The binder covers a mostly helical surface of a Shewanella spore coat protein, where leucines, valines and aromatic side chains lie among polar and charged groups. It is a 91-residue minibinder with four helices.

Target sequence: MKDITTAESVYLSLKAMERAVQAFADVADDWCEDDPKQALVQLLSENLTQQLQAHQQAVYGALSSIQPLAAA

Starting binder: SSAIVKIIKKLLGDNADQIIKLMDKVAKSDSDDPNSEKLISRTQDSMDNLKKQVKKLEKEAEDDDDDAIEAEIKFLKMFIALFEGLIELLA

All structures and binding outcomes here are computed, not measured. Each trial changes residues of the parent, the best binder so far; the residues they touch belong to the target.

## Trial 1

Binder Leu39 touches target Phe24, Val27, Trp31 and Val41; Leu86 touches Phe24 and Leu44; Glu72 hydrogen-bonds to Ser13 and His55; Ser29 grazes Lys37. Is predicted binding worse or better with lysine in place of both Ser29 and Glu72, tyrosine in place of Leu39 and phenylalanine in place of Leu86?

Far worse. No reliable arrangement of the complex emerges. Charge reversal or crowding could be responsible, but no change is isolated.

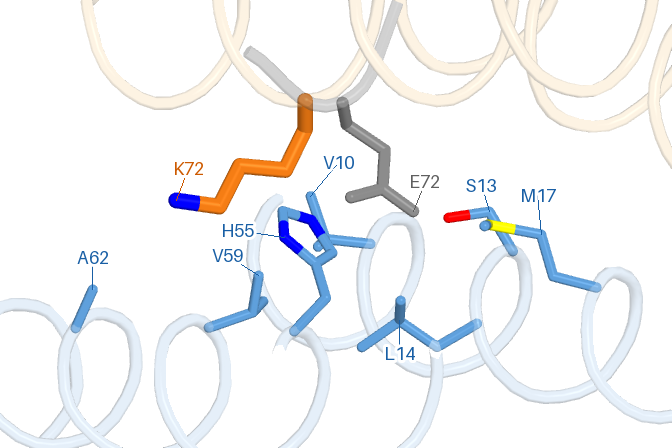
Lysine (orange) in place of Glu72 (gray), with target residues (blue) including Ser13 and His55. In every panel, a dashed line is a polar contact in that particular model; the text counts only contacts that most of the models share.

## Trial 2

Binder Asn15 rests against target Asn47 and hydrogen-bonds to it. Does serine in place of Asn15 tighten or loosen the modelled complex?

Neither appreciably. Serine keeps the hydrogen bond, suggesting that the lost packing matters little.

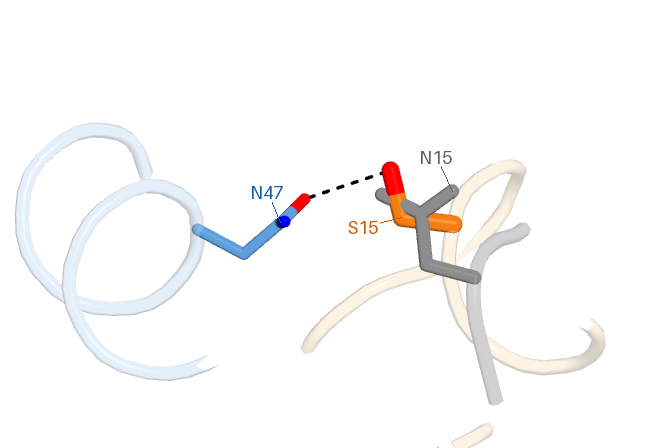
Serine in place of Asn15, with target Asn47.

## Trial 3

Binder Gln53 touches target Ser13 and Ala16. Does glutamate in place of Gln53 leave predicted binding better or worse than the parent's?

Neither; it looks about equal. Glutamate keeps only the Ala16 contact, and its similar size may explain the tolerance.

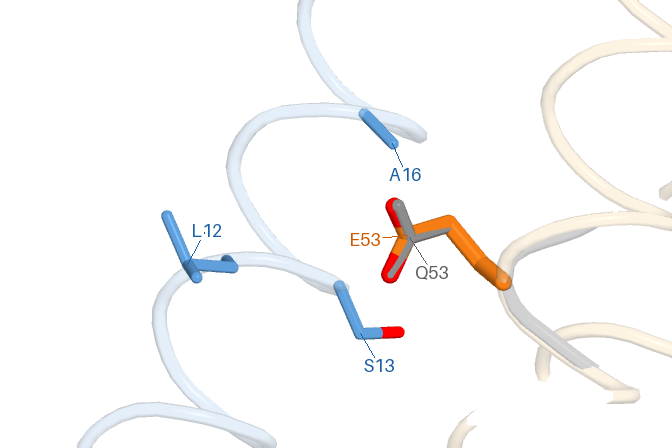
Glutamate in place of Gln53, with target Leu12, Ser13 and Ala16.

## Trial 4

Binder Leu86, in helix 4, meets target Phe24 and Leu44. Is isoleucine in place of Leu86 predicted to strengthen binding?

Yes, and this design becomes the parent. Isoleucine keeps both partners, while the backbone of binder Ser31 gains a hydrogen bond to target Lys37. The different branching may fit this hydrophobic patch better.

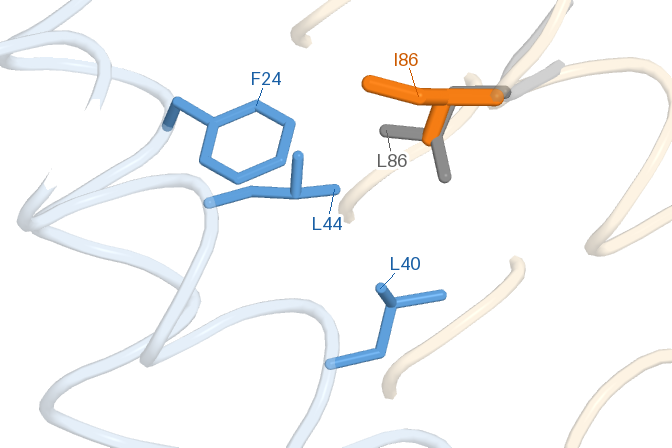
Isoleucine in place of Leu86, with target Phe24, Leu40 and Leu44.

## Trial 5

In helix 3, binder Leu39 meets the target's Phe24 cluster, and Leu50 touches Ala16 and Met17. With valine in place of Leu39 and isoleucine in place of Leu50, would predicted binding be poorer?

Yes. Valine loses target Phe24 and isoleucine loses Met17. Reach may matter at either position.

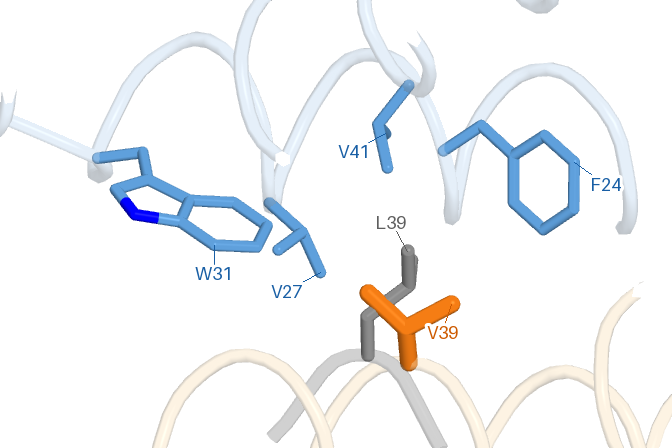
Valine in place of Leu39, with target Phe24, Val27, Trp31 and Val41.

## Trial 6

Binder Leu50 touches target Ala16 and Met17, and loop residue Asp66 hydrogen-bonds to Lys2's backbone. Is predicted binding worse or better with methionine in place of Leu50 and lysine in place of Asp66?

Neither; it is about unchanged. Methionine adds target Ala20, while lysine finds no lasting partner. The effects may be small or may cancel.

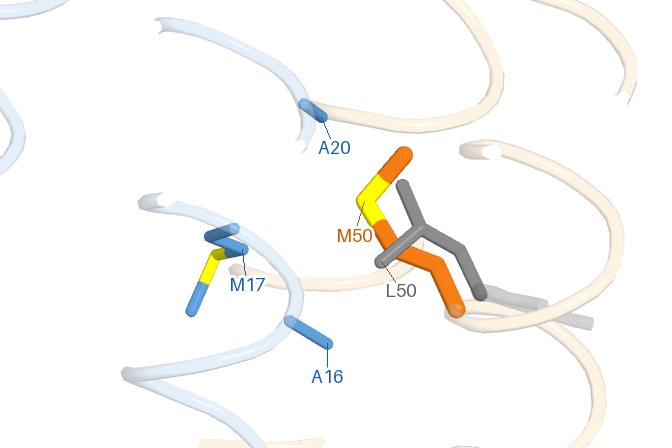
Methionine in place of Leu50, with target Ala16, Met17 and Ala20.

## Trial 7

Binder Asn35, Leu57 and Ile69 touch target Trp31, Ser9 and Thr6 respectively; Asp45 has no consistent partner. Do aspartate in place of Asn35, alanine in place of Asp45, asparagine in place of Leu57 and leucine in place of Ile69 tighten or loosen the modelled complex?

They tighten it, and all four carry forward. Aspartate keeps target Trp31 and adds Cys32, hydrogen-bonding to its backbone; asparagine bonds to Ser13. Alanine stays unengaged and leucine makes only glancing contacts. The new hydrogen bonds may help, but credit cannot be assigned.

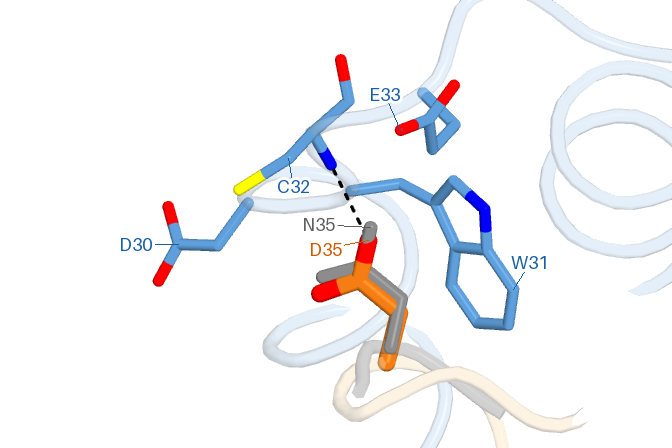
Aspartate in place of Asn35, with target Trp31, Cys32 and Glu33.

## Trial 8

Binder Phe79 covers target Met17 and Val21, and Phe83 touches Ala20. Do glycine in place of Phe79 and isoleucine in place of Phe83 leave predicted binding better or worse?

Worse. Isoleucine reaches target Phe24 and Leu48, but glycine only brushes Met17. Glycine may leave a cavity or destabilize helix 4, though either change could contribute.

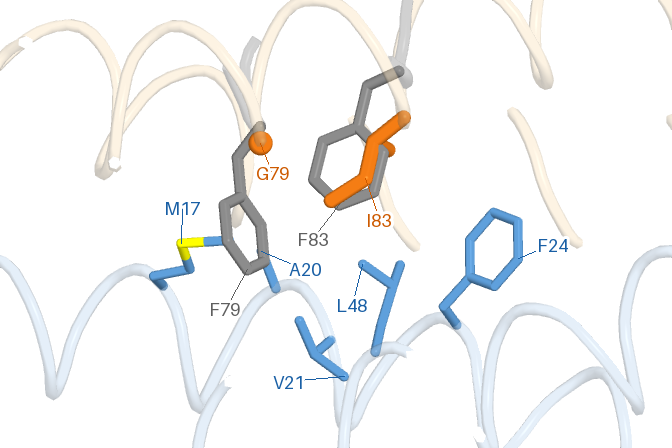
Isoleucine in place of Phe83 and glycine in place of Phe79, with target Met17, Val21 and Phe24.

## Trial 9

Binder Glu72 lies against target Val10, Ser13 and His55, hydrogen-bonding to the histidine. Is tyrosine in place of Glu72 predicted to strengthen binding?

No, it appears far weaker. Tyrosine hydrogen-bonds to target Ser13 and the backbones of Val10 and Leu14, but no longer to His55. Losing that bond or accommodating the ring may outweigh the gains.

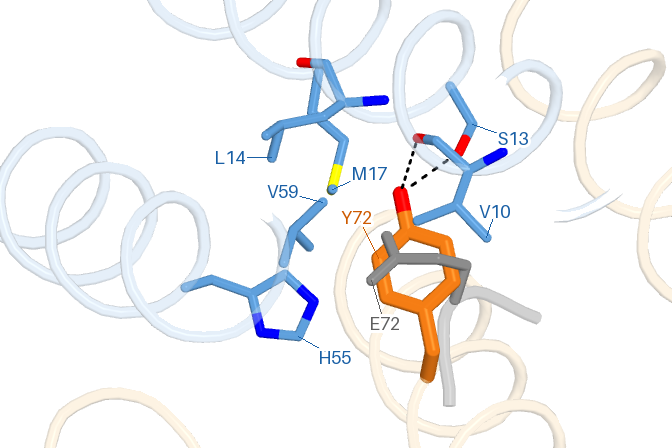
Tyrosine in place of Glu72, with target Val10, Ser13, Leu14 and His55.

## Trial 10

Binder Ala68 scarcely reaches target Val10, while Phe79 covers Met17 and Val21. With isoleucine in place of Ala68 and leucine in place of Phe79, would predicted binding be poorer?

No, better, and both changes join the parent. Isoleucine nestles among target Met1, Val10, Ala62 and Leu63, while leucine only skims Met17, Val21 and Leu48. Filling the hydrophobic pocket beside position 68 is a plausible, though unisolated, reason.

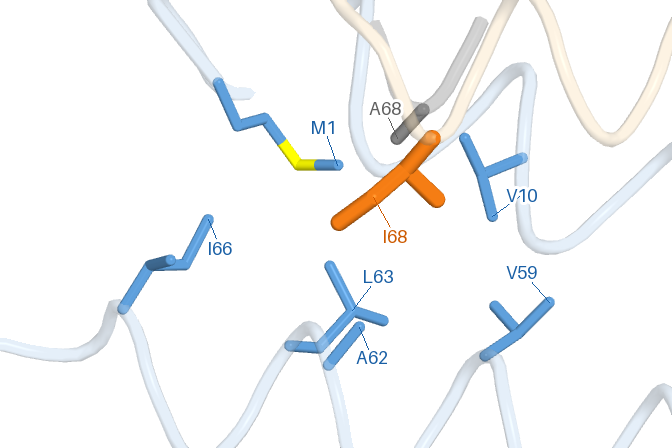
Isoleucine in place of Ala68, with target Met1, Val10, Ala62 and Leu63.

## Trial 11

Binder Leu11 rests on target Gln51 and hydrogen-bonds to it through backbone; Phe83 touches Ala20 and Phe24. Is predicted binding worse or better with glutamine in place of Leu11 and methionine in place of Phe83?

Neither; it is about the same. Glutamine keeps only the hydrogen bond, and methionine only Ala20. Binder Leu12 and Phe75 now touch target Gln51, perhaps compensating.

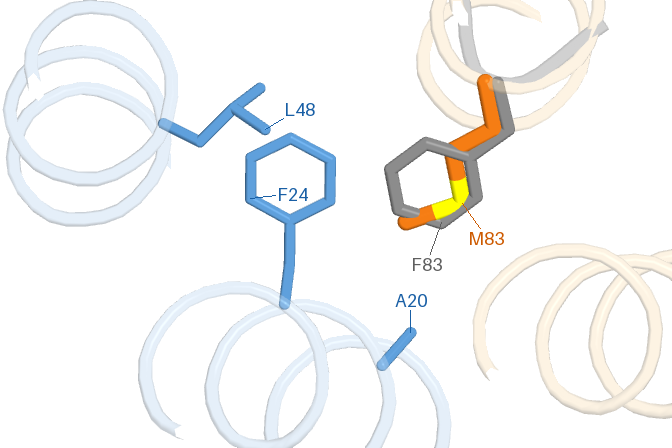
Methionine in place of Phe83, with target Ala20, Phe24 and Leu48.

## Trial 12

Target Lys37 forms a salt bridge with binder Asp33 and a hydrogen bond with binder Ser36. Does tyrosine in place of both Asp33 and Ser36 tighten or loosen the modelled complex?

It loosens it. Tyr36 touches target Trp31 and Lys37 and bonds to target Asp35, which Tyr33 merely grazes. The salt bridge disappears, as do binder Asp35's bonds to the target backbone; either loss could matter.

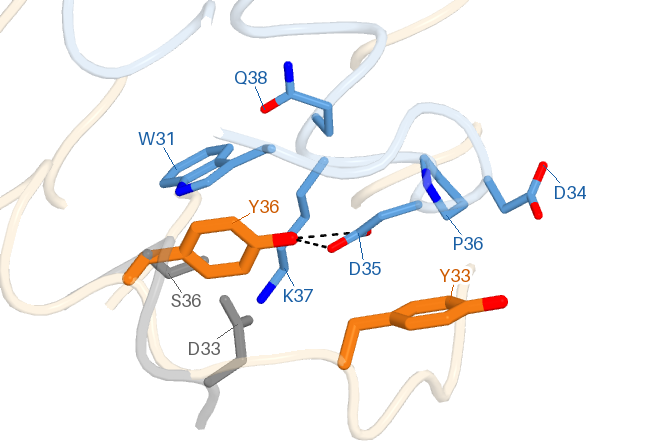
Tyrosine in place of both Ser36 and Asp33, with target Trp31, Asp35 and Lys37.

## Trial 13

Binder Leu79 lightly contacts target Met17, Val21 and Leu48. Does proline in place of Leu79 leave predicted binding better or worse?

Far worse. Proline touches target Met17, but it lacks a backbone amide hydrogen and probably distorts helix 4, which carries much of the interface.

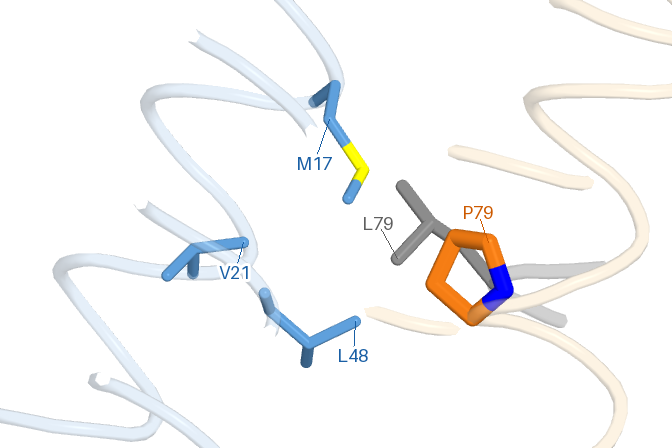
Proline in place of Leu79, with target Met17, Val21 and Leu48.

## Trial 14

Binder Leu12 touches target Asn47, and Ile86 touches Leu44. Is the variant with isoleucine in place of Leu12 and lysine in place of Ile86 predicted to bind more strongly?

No, far more weakly, with no dependable binding geometry. Burying a charge in a hydrophobic patch is a likely cause, though the changes are not separated.

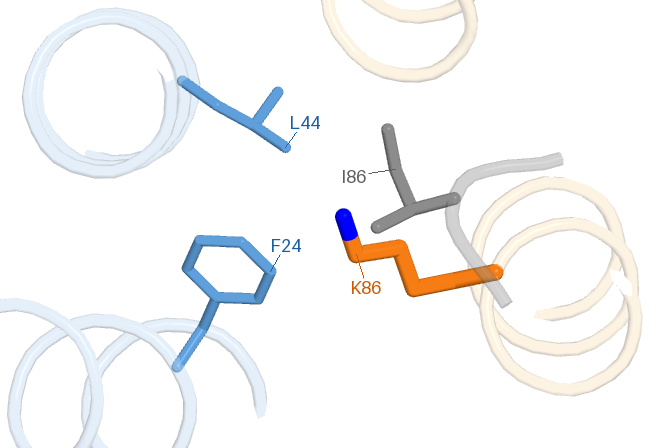
Lysine in place of Ile86, with target Phe24 and Leu44.

## Trial 15

Binder Ile19 meets target Leu43 and Leu44, and Ser36 hydrogen-bonds to Lys37. With leucine in place of Ile19 and proline in place of Ser36, would predicted binding be poorer?

Yes, far poorer. Leucine trades target Leu44 for Leu40, and proline only grazes Trp31 and Lys37. Binder Asp35 loses its bond to target Cys32, so proline may disturb the start of helix 3; the leucine could also contribute.

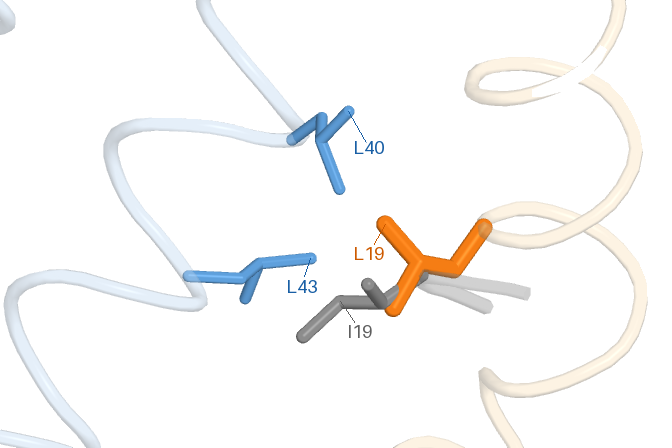
Leucine in place of Ile19, with target Leu40 and Leu43 and the old binder overlaid on the new pose.

## Trial 16

Binder Leu12 touches target Asn47, Leu50 touches Ala16 and Ala20, Leu79 skims the Met17 patch, and Asp32 lacks a lasting partner. Is predicted binding worse or better with lysine in place of Leu12, methionine in place of Asp32, phenylalanine in place of Leu50 and valine in place of Leu79?

Far worse. Lysine makes a backbone hydrogen bond to target Asn47, phenylalanine adds Met17, and methionine and valine hardly touch the target. These contacts do not explain so large a drop.

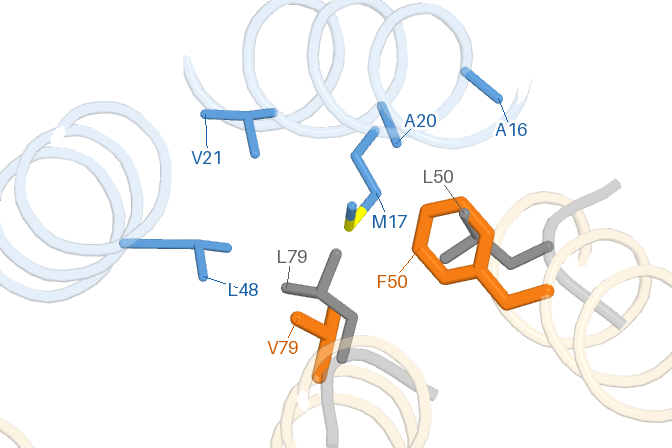
Phenylalanine in place of Leu50 and valine in place of Leu79, with target Ala16, Met17 and Ala20.

## Trial 17

Binder Glu60 hydrogen-bonds to target Thr5 and Thr6, touches Ser9 and sits near negatively charged Asp3. Does tyrosine in place of Glu60 tighten or loosen the modelled complex?

Neither appreciably. Tyrosine keeps the packing without the hydrogen bonds; relief of charge repulsion may offset their loss.

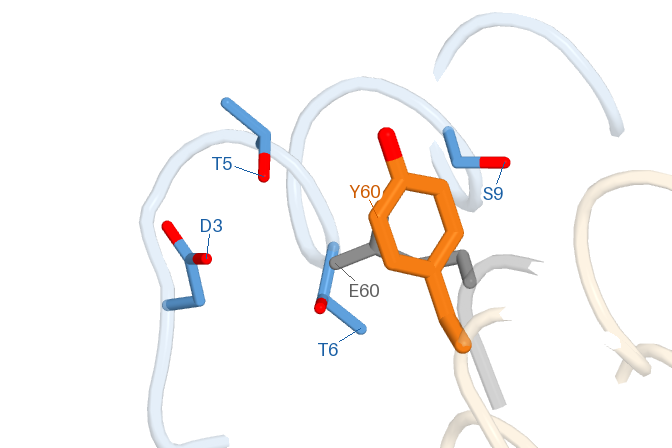
Tyrosine in place of Glu60, with target Asp3, Thr5, Thr6 and Ser9.

## Trial 18

Binder loop residue Asp64 hydrogen-bonds to target Thr6 and Lys2's backbone, also near Asp3. Does glycine in place of Asp64 leave predicted binding better or worse?

Neither; it looks about equal. Glycine makes no persistent contact, so aspartate's bonds may only have balanced its repulsion.

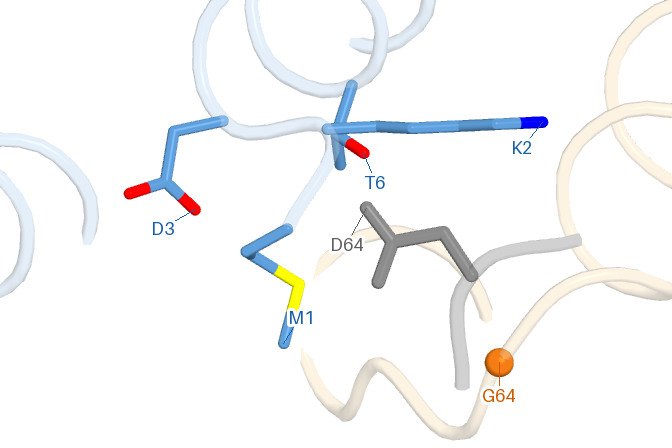
Glycine in place of Asp64, with target Lys2, Asp3 and Thr6.

## Trial 19

Binder Ser36 hydrogen-bonds to target Lys37. Is alanine in place of Ser36 predicted to strengthen binding?

No, it appears comparable. Alanine rests against target Trp31 instead. The hydrogen bond seems dispensable, so its loss alone probably does not explain trials 12 and 15.

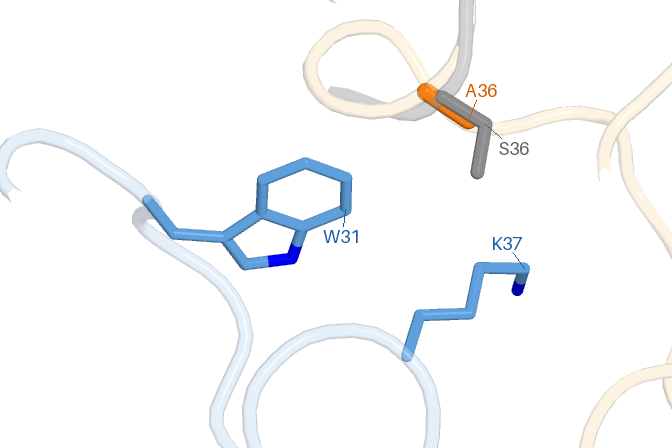
Alanine in place of Ser36, with target Trp31 and Lys37.

## What the target wants

The best design comes from trial 10 and is predicted to bind far better than the start. It carries Asp35, Ala45, Asn57, Ile68, Leu69, Leu79 and Ile86.

Final binder: SSAIVKIIKKLLGDNADQIIKLMDKVAKSDSDDPDSEKLISRTQASMDNLKKQVKKNEKEAEDDDDDILEAEIKFLKMLIALFEGIIELLA

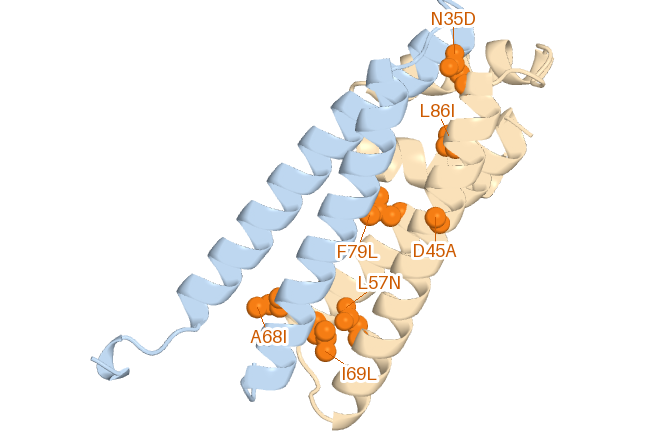
The final complex, with the target pale blue, the binder pale orange and side chains that differ from the start as orange spheres.

The predictions favor well-fitted aliphatic side chains: binder Ile86 against target Leu44 and, judging from combined changes, Ile68 by target Val10 and Leu63, Leu39 by target Phe24, and leucine or methionine at 50. They also favor keeping binder Glu72 bonded to target His55, binder Asp35 at the target's Cys32 backbone, and probably binder Asp33 beside target Lys37.

Binder positions 15, 53, 60 and 64 tolerate the replacements tried, and 36 accepts serine or alanine. The predictions argue against tyrosine at 72 and proline at 79. With less certainty, because other changes accompany them, they also disfavor lysine at 72 or 86, glycine at 79, and proline or tyrosine at 36.